Q: How can a helical binder grip a site made largely of loops, where greasy side chains lie among histidines and backbone groups that need polar partners? My target is cytochrome c from an Anaerolineae bacterium, and my minibinder has 93 residues.

Target: MRLRTSLLAGLLSVLLVGCGSQSATITVSGVVFDEAQIAQGRQLYAQYCASCHGANGEGQFADFPLLPDETGRFGAPPHNGYGHTSHHPDDWLIAYVRDGGISLRNPALYYPMPAFGDQLSDQEIARIIAYIKTIWHERP

Starting binder: GEDDEELVEILKALLNNPEKAKEVVQKAQRYVDESRDIDPDSLRKYIKLMQAILKYARKAYKSGKKFSEEEKEIVYDAYEVLMMLADKLEAKQ

A: It has to cover nonpolar surface without stranding polar groups. Every structure and binding outcome here is a computed prediction, not a measurement. Each candidate mutates the binder and is compared with the working design, the best so far.

Q: Does V75I affect binding?

A: It isn't predicted to, so valine stays. On binder helix 4, valine touches target F64 and L67, while the larger isoleucine keeps only F64.

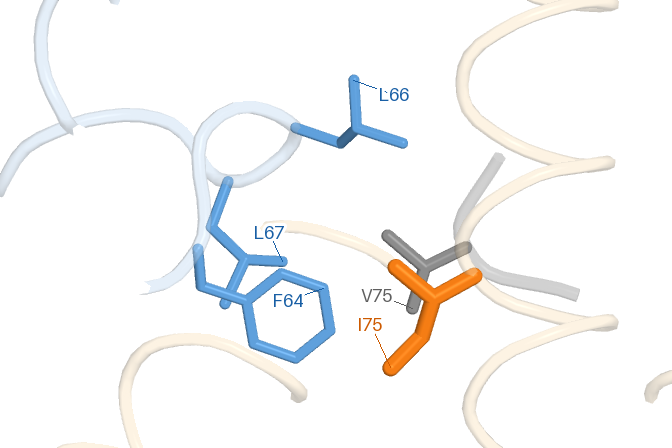
V75I near target F64, L66 and L67, with the old side chain gray, the new orange and target residues blue. Throughout, dashed lines are the polar contacts of just the one model drawn; the description keeps to bonds found in a majority of the models.

Q: Should I expect L54V/K62P to leave binding intact, or change it?

A: Expect a change for the worse; the pair is dropped. Binder L54 rests on target P68 and F74, and K62 grazes target E70, but the candidate cannot be placed reliably. Shorter valine may pack less well, or proline may disrupt helix 3.

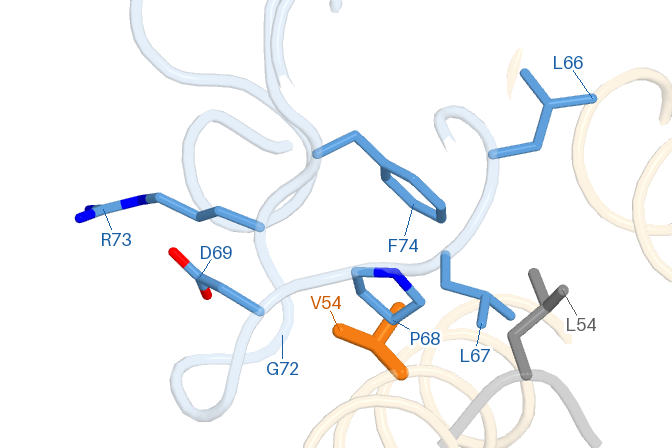
L54V overlaid on the earlier pose, near target P68 and F74.

Q: Is binding gained or reduced with K55N/V75I?

A: Gained, by prediction, making this the working design. Binder position 55 goes from brushing target P68 and G72 to brushing P68 and D69, while I75 loses target F64 and only skims L67. Since V75I alone is neutral, K55N or the combination seems responsible, though the contacts don't show why.

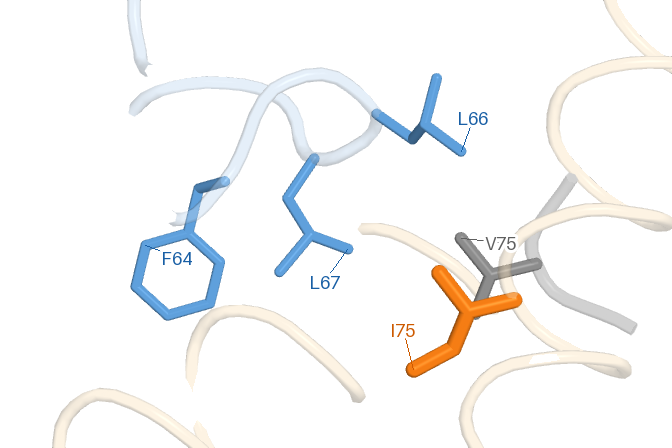
V75I beside target F64, L66 and L67.

Q: Where does E90G belong: stronger binder, weaker binder, or no change?

A: No predicted change, so glutamate stays. It lies against target R105, which glycine hardly reaches, suggesting that this helix 4 contact adds little here.

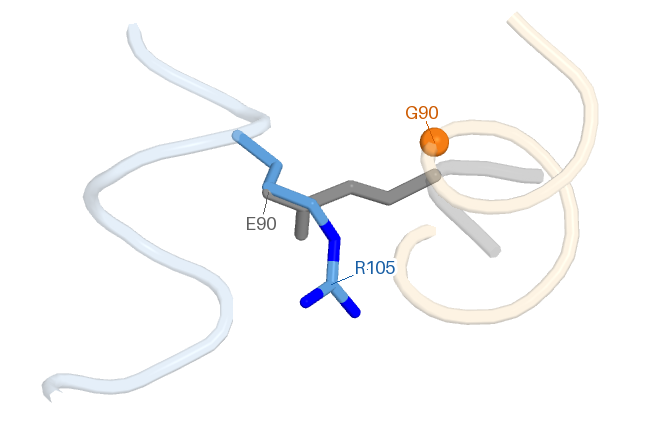
E90G near target R105, with the old binder overlaid on the new pose.

Q: Tell me whether V8A/R58A affects binding.

A: It seems to: predicted binding improves, and both mutations carry forward. Binder R58 hydrogen-bonds to the target's P68 backbone and touches D69 and E70; alanine simply sits against P68. A small nonpolar group may suit that proline ring. Binder position 8, on helix 1, has no lasting target contact either way, but its contribution cannot be separated.

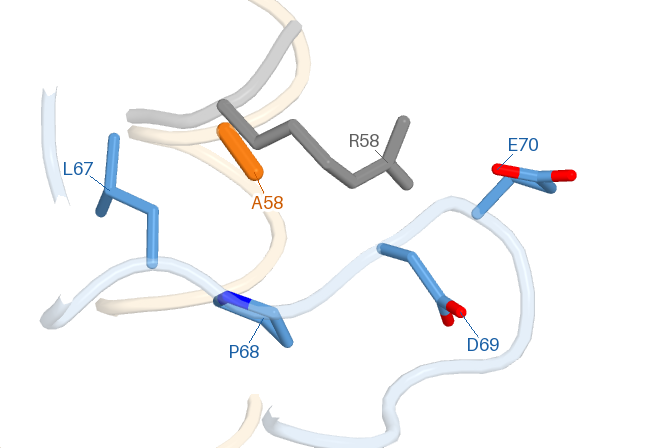
R58A beside target P68, D69 and E70.

Q: Would Y79R/L82R leave binding intact?

A: No, modelled binding is far worse, and the pair is discarded. From helix 4, Y79 covers target L66 and F74, and L82 meets target F74 and L109. With the arginines, no dependable pose emerges, plausibly because burying charges against this greasy patch is costly.

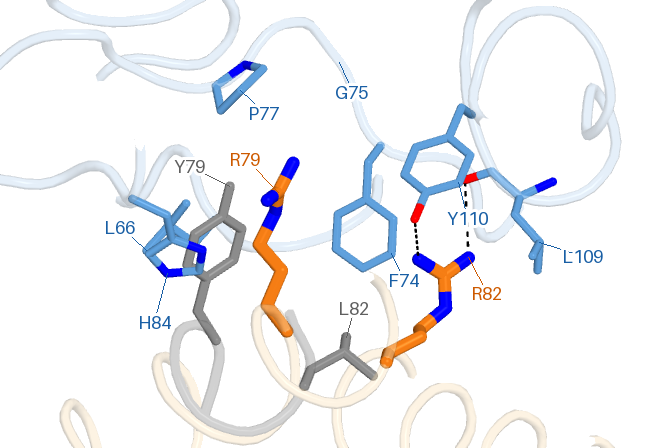
Y79R/L82R among target L66, F74 and L109.

Q: Does Y61A gain or lose binding?

A: It gains in the prediction and joins the working design. Tyrosine on helix 3 touches target F64 and L67; alanine retains F64. Elsewhere, binder Y76 gains hydrogen bonds with target G83 and H84, although binder L54, L82 and M83 lose some packing. Removing the ring may let the helices settle differently.

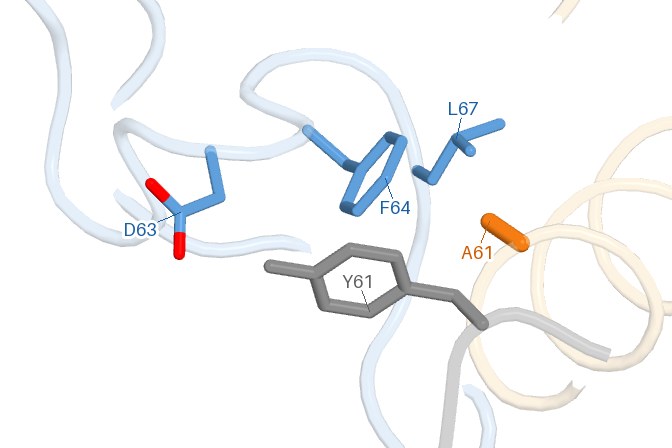
Y61A beside target D63, F64 and L67.

Q: How would you sort L54Q: stronger, weaker or unchanged?

A: Far weaker, as computed, so leucine stays. Glutamine keeps leucine's contact with target F74 and adds P68, but its amide probably suits these nonpolar rings poorly. Binder Y76 also loses hydrogen bonds to target G83 and H87.

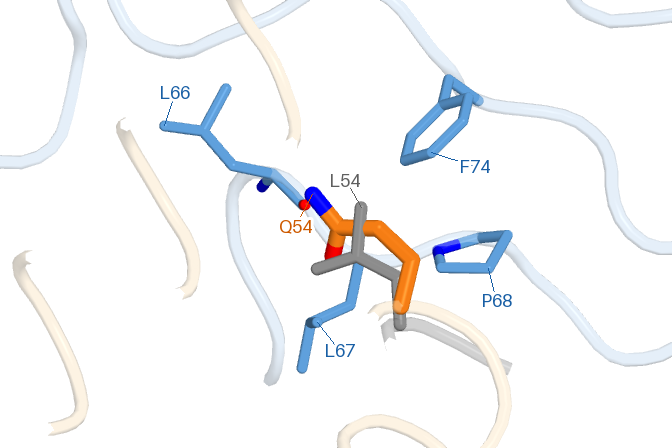
L54Q near target P68 and F74.

Q: Does A60K make a difference?

A: Apparently so: predicted binding improves, and lysine is kept. Neither residue at this helix 3 position makes steady contact with the target. Binder F67 newly reaches target L67, so the effect may be indirect, but its cause is unclear.

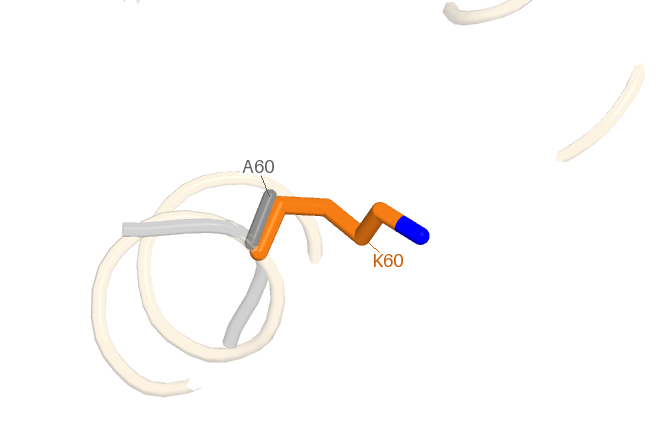
A60K, with no target residue close enough to draw.

Q: Should I expect N55F/E80Q to preserve binding or alter it?

A: Expect it to stay about the same, so neither is adopted. Phenylalanine lies against target E70 and G72, where asparagine only grazes P68 and G72. On helix 4, glutamine keeps glutamate's hydrogen bond to target H87 and adds bonds to the target backbone at Y82 and G83. Binder Y76 loses its hold on G83, so gains and losses may cancel.

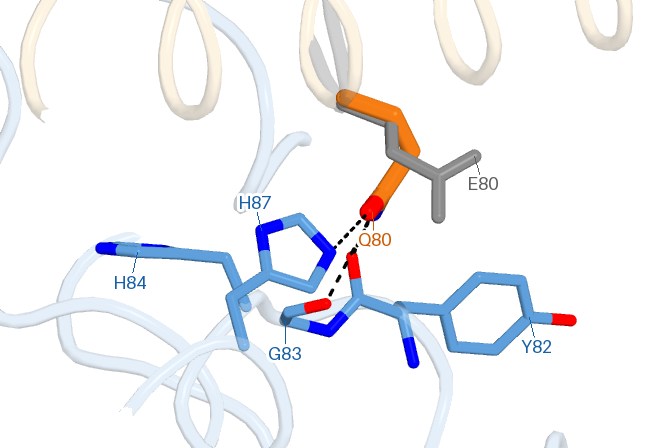
E80Q near target Y82, G83 and H87, with the old binder overlaid on the new pose.

Q: Is binding gained or reduced with A57F/Y76L?

A: Reduced, the prediction says, and the working design stands. Binder position 57 touches target L67 either way. Leucine at 76 meets target L66 and R139 but gives up tyrosine's hydrogen bonds with G83, H84 and H87. That loss is a plausible cause, though added bulk at 57 could also matter.

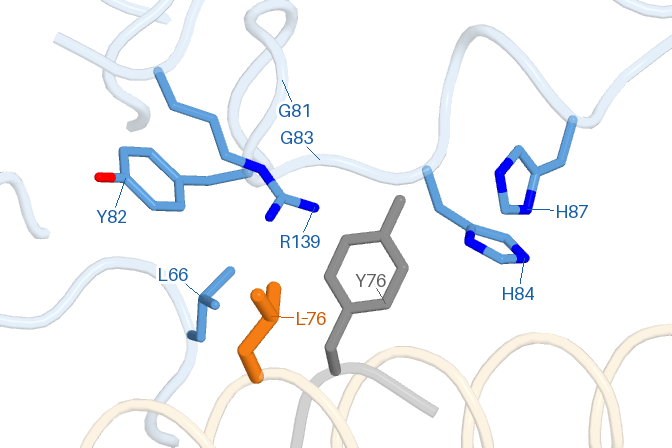
Y76L among target L66, G83, H84, H87 and R139.

Q: Which bin takes L54V/E80D: stronger, weaker or no change?

A: Weaker, by a large predicted margin, so neither is kept. Valine still touches target F74 and adds P68, while aspartate hydrogen-bonds to target H84 instead of H87. Both mutations shorten a side chain while preserving its character, suggesting that reach matters at one position or both.

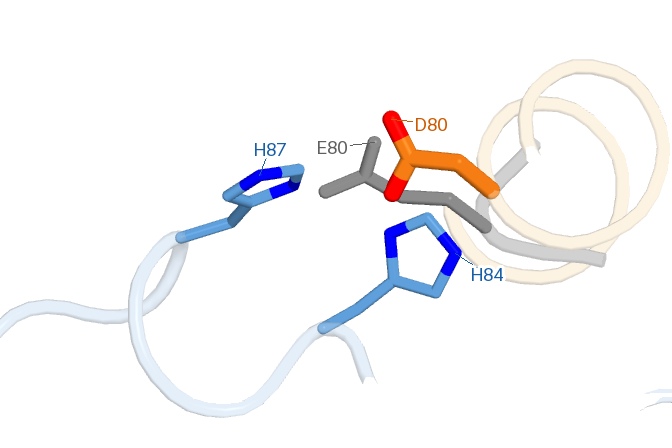
E80D beside target H84 and H87.

Q: Tell me whether Q51V/E80V affects binding.

A: It seems to: computed binding weakens, and the pair is set aside. On helix 3, Q51 rests on target L109, which valine scarcely reaches. Valine at 80 keeps target H84 but cannot hydrogen-bond to H87. Either loss could contribute.

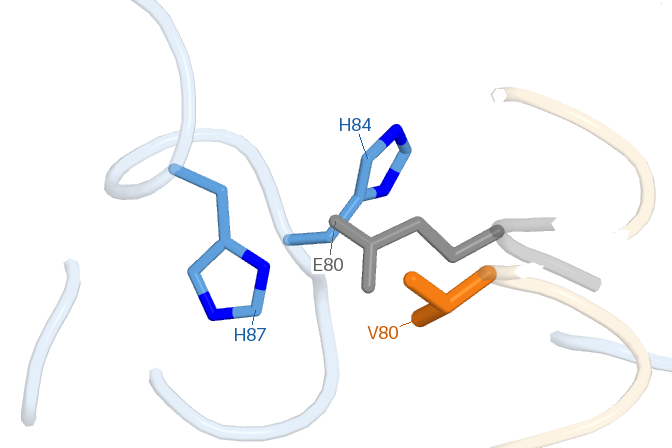
E80V beside target H84 and H87.

Q: Would L54S leave binding intact, or change it?

A: Change it, much for the worse in the prediction, so leucine remains. Leucine leans on target F74, whereas the serine candidate has no trustworthy placement. A small polar side chain probably cannot cover that ring.

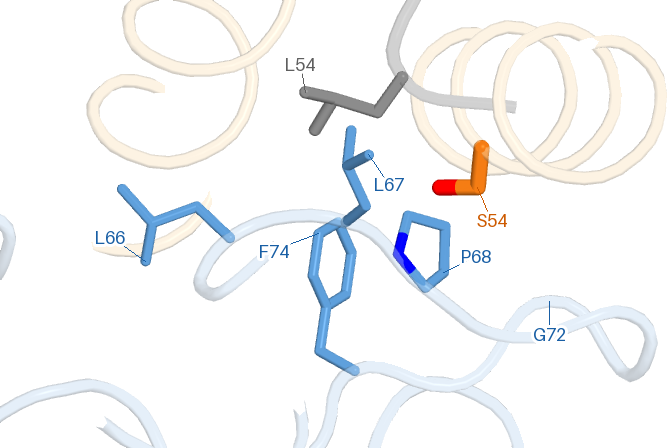
L54S near target L67, P68 and F74.

Q: Does binding rise or fall with N55H/Y79M?

A: It is predicted to fall sharply, and both are dropped. Binder N55 only brushes the target, while Y79 nestles among target L66, F74, P77 and H84. The candidate's pose is too uncertain to describe. Since position 55 accepts phenylalanine in another pairing, losing tyrosine's broad ring is the likelier cause, though it isn't isolated.

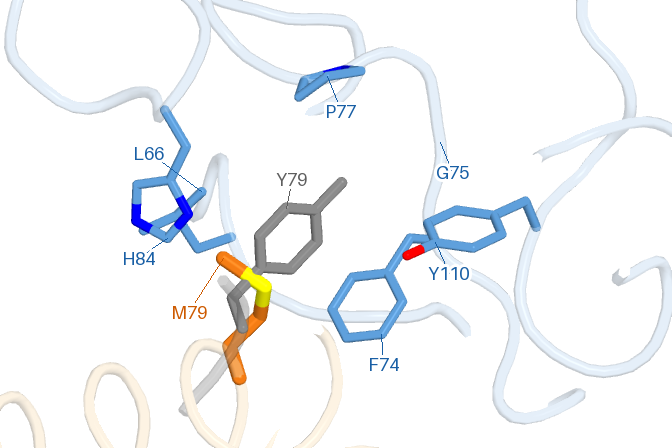
Y79M among target L66, F74, P77 and H84.

Q: Sort Y76W/D87K: stronger binder, weaker binder, or no change?

A: A far weaker binder, as modelled, so the working design stands. Binder position 87 touches target I102 with either charge. Tryptophan hydrogen-bonds to the target's Y82 backbone in place of tyrosine's bonds with G83, H84 and H87, and binder E80 loses target H87. The larger ring may upset this polar network, but the charge reversal cannot be excluded.

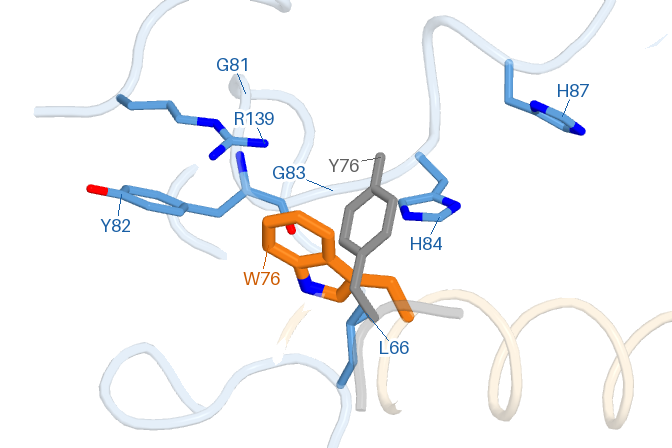
Y76W among target Y82, G83, H84 and H87.

Q: Which design comes out best overall?

A: The one carrying V8A/K55N/R58A/A60K/Y61A/V75I. It is predicted to bind far better than the start, with a confidently modelled interface.

Final binder: GEDDEELAEILKALLNNPEKAKEVVQKAQRYVDESRDIDPDSLRKYIKLMQAILNYAAKKAKSGKKFSEEEKEIIYDAYEVLMMLADKLEAKQ

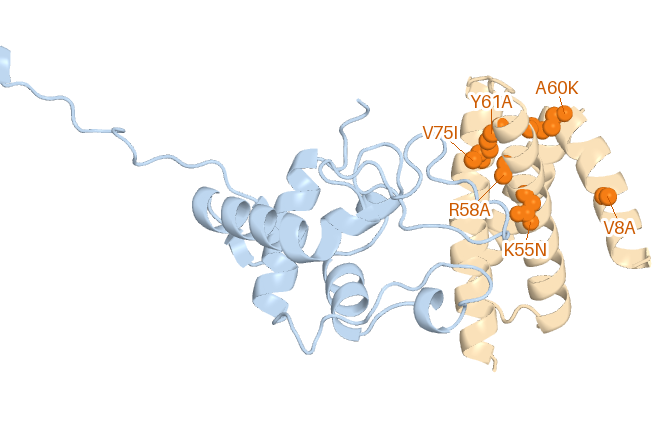
The final complex, with the target pale blue, the binder pale orange and side chains that differ from the start as orange spheres.

Q: What does this target want from a binder?

A: The predictions favor nonpolar cover for target F74, supplied by binder L54, Y79 and L82. The evidence is most direct for leucine at 54. Beside that patch, they favor tyrosine at binder 76, bonding to the target's G83 backbone and H87, and a side chain at binder 80 able to hydrogen-bond to H87, as glutamate and glutamine do. Those preferences rest on paired mutations.

Facing the target loop from F64 to P68, they favor alanine at binder 61 and probably 58. Lysine at binder 60 also helps, without steady contact. They disfavor polar replacements at 54, and, less certainly, arginines against the greasy patch, proline within helix 3, shorter side chains at 54 or 80, and replacing the tyrosine at 76 or 79.